# A minibinder on the strands of a thioesterase superfamily protein

A glutamine lies among the valines and threonines of this site, hydrogen-bonded to the backbone of the starting binder's first helix. It belongs to a thioesterase superfamily protein from Natrialbaceae, which the 82-residue minibinder meets with helices 1 and 3.

Target: MDEDSSGGEETSVGFTPRGSESEIVDQLNAHVREHEFLAELGFAVETIEDGRLRASVPHDEKYANPGMGGRLHGGIVVSALDSVMGFTLMAALGRTETRKVGPTVNLTTNFVSSADEALDATGEIVRIGSSTAVVDGELRGRDSDRVIATGQGVWRVYDDSER

Starting binder: GPYSEEDAEEVLDIVLAFHKRLIAILEAQGADEDDLEIAKAQYNYLLKLRPIYVEALVEAESEEEADAILDDYANSTRQFRN

Predicted complex (target, then binder):
């Protein structure tokens, strides 16, 4: 299997939200609506708080493995983690800095447990350095509060004058 | 290069902390003992590799080289996945 860490590129390419937290939430959700897959998933950014972003994914049986008791497909889990982490970095840079998110350096995920419920996704800035940033991500079941999956990603960070 | 020794140590410790948190999550949620054993093995392996990767990051001559080294560290635990 070719585990390409570039799955998050579609959510971050050419998109740089700016402004207040509420303006960035609106821009991220508008961006979600332009991304057919994220929109289909029902991914929605809820809040941004000082380097932490919360999002939701509603429960939908059509994204589960039919023969696996309603477990979510691994690709959906990875996509939700990648999006919440990438959006967290975009939001952090958009509130306080002129720098922009570059390409994904790597993305690591751990599948912890299954879920048959809506998900709460969180992203948290761990470090923003001079040229890279590290973000942690987590999916929890909304009703159970069980951790479904964890993620950690590394992104390149560019000054506005860089290409 | 792109990393001072302090920066290299910091970023590798962030990767280690991510794996250590996984162990805590698995313990708290009553995960299968095999899954917990794998997570512990992954963490201990990264601990063993840490000094080598600190040196490699410090010696990297470009951002591209440093990115590859960090990616290699983070993915070095693939051998423990099923």
């Amino acid at each position: 299997m070719d585990e390409d860490s570039s799955g998050g590129e579609e959510t971050s390419v050419g998109f740089t939200p700016r402004g207040s937290e509420s303006e960035i939430v609106d821009q991220l959700n508008a961006h979600v609506r332009e991304h057919e897959f994220l929109a289909e998933l029902g991914f929605a950014v809820e809040t941004i708080e000082d380097g932490r972003l919360r999002a939701s994914v509603p429960h939908d049986e059509k994204y589960a493995n039919p023969g696996m008791g309603g477990r979510l497909h691994g690709g959906i889990v990875v996509s939700a983690l990648d999006s919440v982490m990438g959006f967290t970095l975009m939001a952090a840079l958009g509130r306080t800095e002129t720098r922009k998110v570059g390409p994904t350096v790597n993305l690591t995920t751990n599948f912890v447990s299954s879920a048959d419920e809506a998900l709460d996704a969180t992203g948290e800035i761990v470090r923003i350095g001079s040229s890279t940033a590290v973000v942690d991500g987590e999916l929890r079941g909304r009703d159970s509060d069980r951790v479904i999956a964890t993620g950690q990603g590394v992104w390149r960070v560019y000054d506005d004058s860089e290409r | 290069g792109p990393y001072s020794e302090e920066d290299a140590e910091e970023v590798l410790d962030i990767v280690l902390a991510f794996h250590k948190r996984l162990i805590a999550i698995l313990e708290a949620q009553g995960a299968d003992e095999d899954d917990l054993e794998i997570a512990k093995a992954q963490y201990n392996y990264l601990l063993k590799l840490r000094p080598i990767y600190v040196e490699a990051l410090v010696e990297a001559e470009s951002e591209e080289e440093a990115d590859a080294i960090l990616d290699d560290y983070a993915n070095s635990t693939r051998q423990f996945r099923n």

Every structure and change in binding here is computed, and none is measured. Each design makes one substitution in the incumbent, the best binder so far, and is compared with it.

## Helix 1 against the strands and loops

The binder's Gln29, on helix 1, rests against the target's loop residues Arg146 and Val147 and hydrogen-bonds to the Val147 backbone. Suppose tyrosine were introduced in its place: what would happen to binding? It would probably weaken. Tyrosine keeps these contacts and adds the target's Val112, so the contacts alone do not explain the decline.

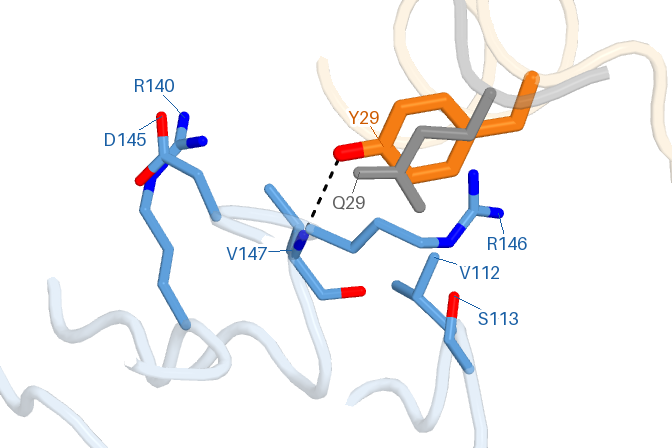
Tyrosine (orange) in place of Gln29 (gray), with target residues (blue) including Val112, Arg146 and Val147. Throughout, dashed lines are the polar contacts of just the one model drawn; the text goes by what most predictions agree on, which may be fewer bonds.

What does serine in place of Gln29 do to affinity for the target? It lowers predicted affinity sharply. No reliable bound arrangement emerges, perhaps because serine is too short to reach the Val147 backbone.

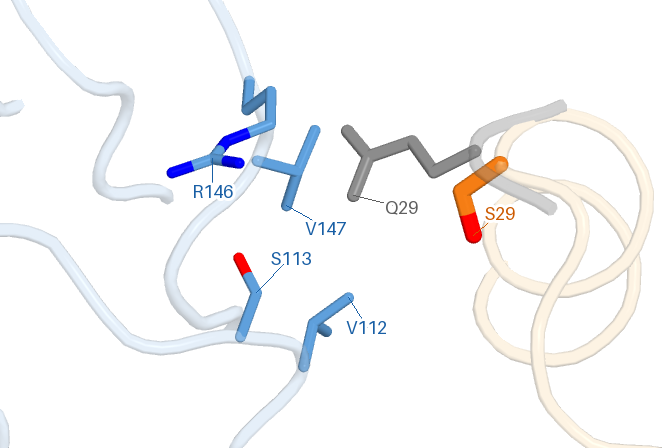
Serine in place of Gln29, near the target's Arg146 and Val147.

Phe18, midway along the binder's helix 1, lies across the target's Thr108, Asn110, Thr150, Gly151 and Gln152. Is the binder improved by leucine in its place? It appears not; predicted binding is far worse, and the binder's placement becomes uncertain. Glycine has no side chain, so Gly151 may leave a shallow floor that a flat ring covers especially well.

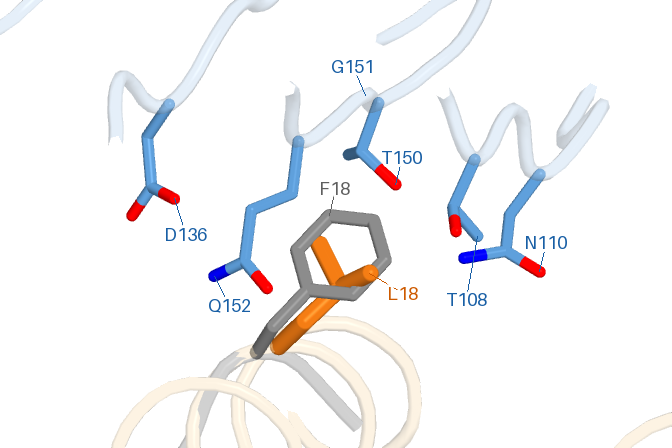
Leucine in place of Phe18, with the target's Thr108, Asn110, Gly151 and Gln152.

Does valine in place of Phe18 enhance binding? No, it greatly reduces modelled binding, again with no trustworthy complex. Being hydrophobic does not seem to be enough here.

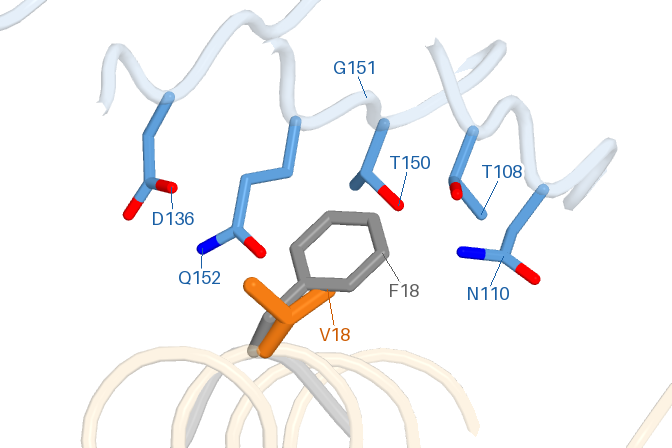
Valine in place of Phe18, with the target's Thr108, Thr150, Gly151 and Gln152.

If you tried proline in place of Gln29, the binder's link to the Val147 backbone, what would you anticipate? A steep predicted decline, with no clear docking position. Proline cannot donate a hydrogen bond and may also distort the helix.

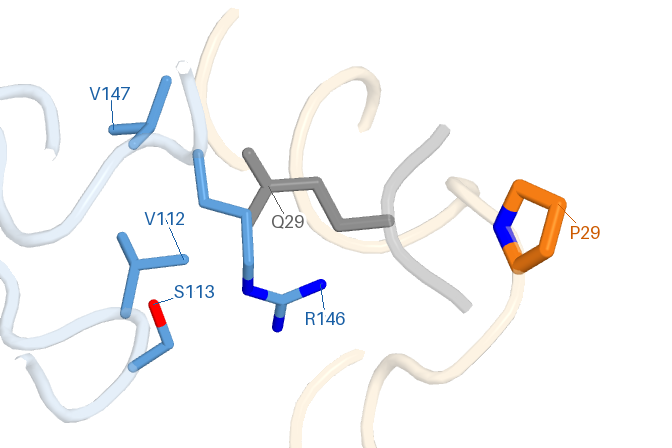
Proline in place of Gln29, laid onto the earlier design's pose beside the target's Arg146 and Val147.

The binder's Ile14, on helix 1, touches the target's Val126, Arg127 and Val134, while its backbone hydrogen-bonds to Gln152. Please excuse the basic question, but what does lysine in its place do to affinity? It is predicted to reduce it severely, leaving the complex ill-defined. A long, positive side chain probably sits poorly against two valines and an arginine.

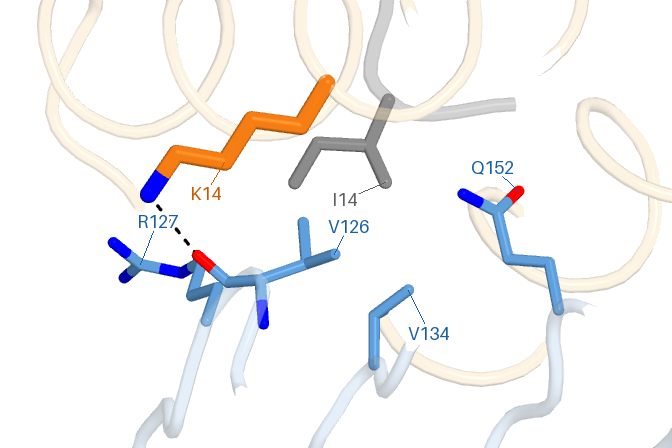
Lysine in place of Ile14, near the target's Val126, Arg127 and Val134.

## Helix 3 beside Val154

The binder's Leu70, on helix 3, leans on the target's Val154. Suppose threonine took its place: what would happen to binding? It would probably weaken. Threonine holds no lasting contact, and the binder's Glu10 loses its packing and salt bridge with the target's Arg127. The shorter, more polar side chain likely leaves Val154 uncovered.

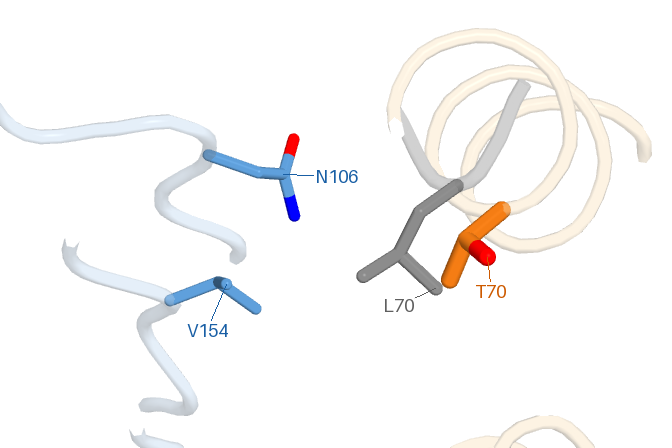
Threonine in place of Leu70, with the target's Asn106 and Val154.

## Along the face of helix 1

What does glycine in place of Phe18, the ring over the target's Gly151, do to affinity? It lowers predicted affinity. Glycine only grazes Gln152, while the binder's Arg21 gains contact with the target's Asp136 and a hydrogen bond to the Gly151 backbone. These may partly offset the missing ring, which could be why glycine costs less than leucine or valine.

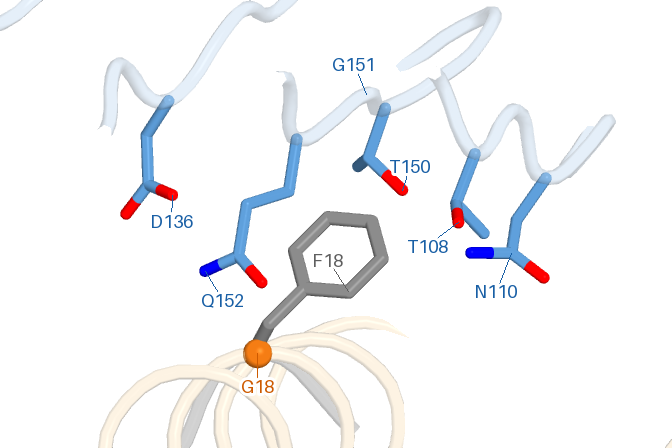
Glycine in place of Phe18, with the target's Asp136, Gly151 and Gln152.

The binder's Val11, on helix 1, just brushes the target's Val134. Is the binder improved by threonine in its place? It appears so in the prediction, and this design becomes the incumbent. Thr11 hydrogen-bonds to the target's Arg127, although Glu10 loses its hold on that arginine. The likely benefit is a hydroxyl, on a side chain of similar size, where valine was doing little.

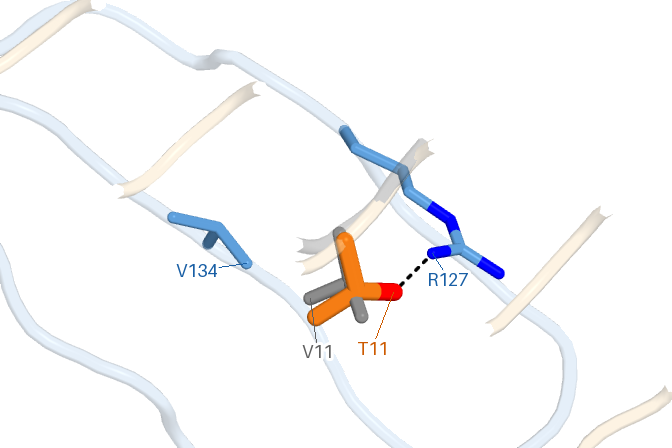
Threonine in place of Val11, beside the target's Arg127 and Val134.

Does asparagine in place of Gln29, which bonds to the Val147 backbone, enhance binding? No, predicted binding falls a long way. Asparagine only skims the target's Val112 and Val147, though the binder's Ile25 now meets Val112. The amide is the same but the chain is one carbon shorter, which suggests that reach matters.

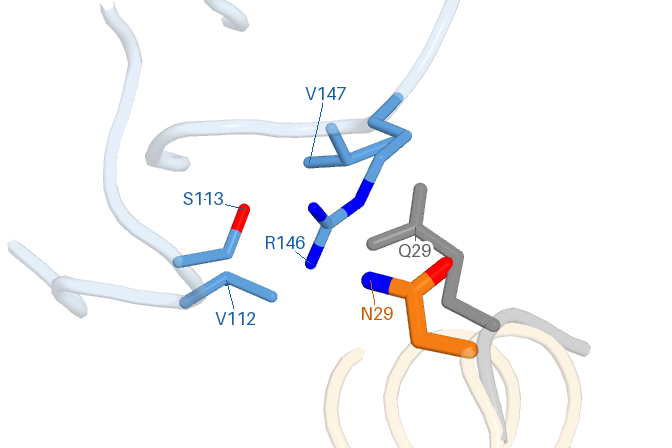
Asparagine in place of Gln29, near the target's Val112 and Val147.

The binder's Leu22, on helix 1, sits against the target's Asn110. If you tried glutamine in its place, what would you anticipate? A decline in computed binding. Glutamine still touches Asn110 and adds a hydrogen bond to the target's Phe111 backbone, while Ile25 gains Val112. The new bond may not repay the cost of stripping water from an amide.

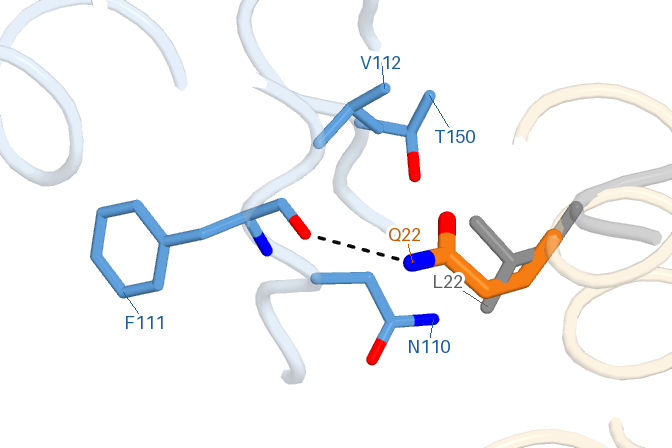
Glutamine in place of Leu22, with the target's Asn110, Phe111 and Val112.

And what does alanine in place of Ile14, the neighbor of the target's Val126, Arg127 and Val134, do to affinity? It raises predicted affinity, so Ala14 joins Thr11 in the incumbent. Alanine gives up Arg127 but keeps both valines and the backbone bond to Gln152. The binder's Glu10 regains its packing and salt bridge with Arg127, and its Tyr3 hydrogen-bonds to the target's Thr132. A small side chain may let this end of the helix settle more comfortably.

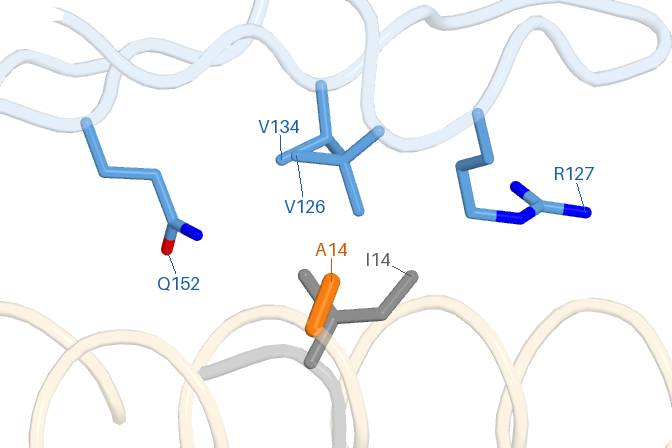
Alanine in place of Ile14, with the target's Val126, Arg127, Val134 and Gln152.

## Helix 3 near Arg156

The binder's Glu63, on helix 3, lies against the target's Arg156 and forms a salt bridge with it. Suppose glutamine were introduced in its place: what would happen to binding? It would likely improve, and Gln63 is carried forward. Glutamine stays against Arg156 and hydrogen-bonds to the target's Ser131. Farther along, the binder's Ala74 touches the target's Asn106, and Asn75 hydrogen-bonds to it. The charge may be dispensable because the binder's Asp67 also pairs with Arg156.

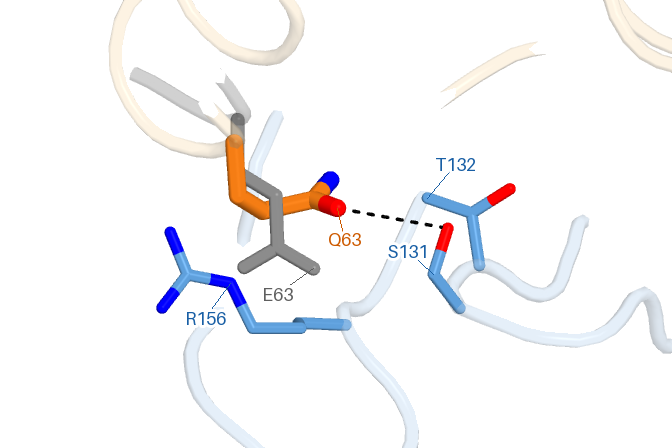
Glutamine in place of Glu63, with the target's Ser131 and Arg156.

Leu70 now touches both Val105 and Val154 of the target. What does isoleucine in its place do to affinity? It leaves predicted affinity about the same, and the incumbent keeps leucine. Isoleucine meets both valines, so either hydrophobic side chain of this size seems adequate.

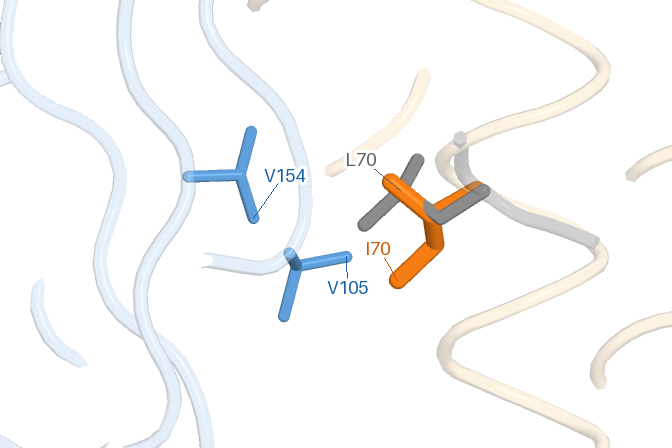
Isoleucine in place of Leu70, with the target's Val105 and Val154.

## Helix 1 beside Asn110

Is the binder improved by asparagine in place of Leu22, which rests on the target's Asn110? It appears not; modelled binding worsens. Asparagine keeps Asn110 and hydrogen-bonds to the target's Thr150, while the binder's Phe18 gains Asn110 and Ile25 gains Val112. As with glutamine, extra polar contacts seem a poor exchange for leucine's nonpolar surface.

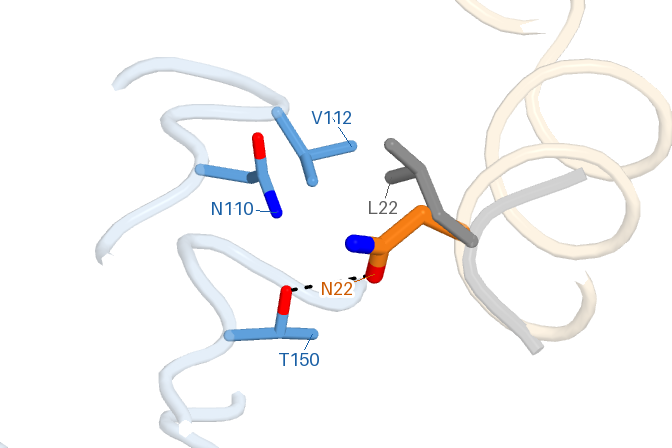
Asparagine in place of Leu22, with the target's Asn110, Val112 and Thr150.

## What this target wants

The best design carries threonine in place of Val11, alanine in place of Ile14 and glutamine in place of Glu63. It is predicted to bind far better than the starting binder, with a confidently modelled interface.

Final binder: GPYSEEDAEETLDAVLAFHKRLIAILEAQGADEDDLEIAKAQYNYLLKLRPIYVEALVEAESQEEADAILDDYANSTRQFRN

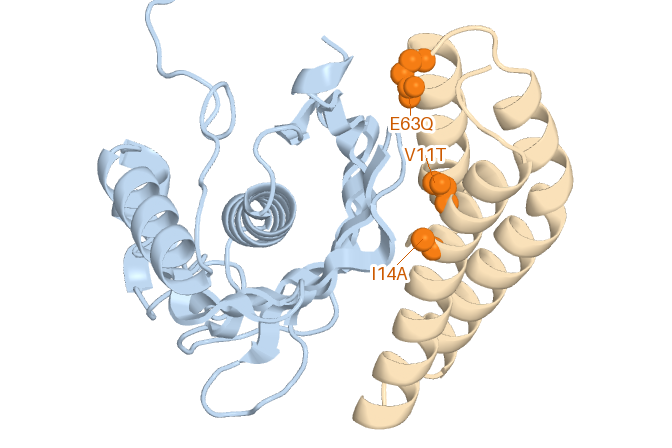
The final complex, with the target pale blue, the binder pale orange and the side chains that differ from the start as orange spheres.

On helix 1, the predictions favor Phe18 over the target's Gly151, nonpolar Leu22 against Asn110, and Gln29 reaching the Val147 backbone. Near the target's Arg127 they favor a small residue at binder position 14 and a hydroxyl at 11. The binder's Asp7 and Glu10 form salt bridges with that arginine, as Arg21 does with the target's Glu138, though these three are not varied.

On helix 3, they favor neutral Gln63 beside the target's Ser131 and Arg156, with Asp67 supplying the salt bridge, and leucine or isoleucine at 70 against Val105 and Val154.

The predictions weigh against lysine at binder position 14, smaller side chains at 18, amides at 22, threonine at 70, and shorter side chains or tyrosine at 29. An added contact or hydrogen bond does not by itself ensure better predicted binding.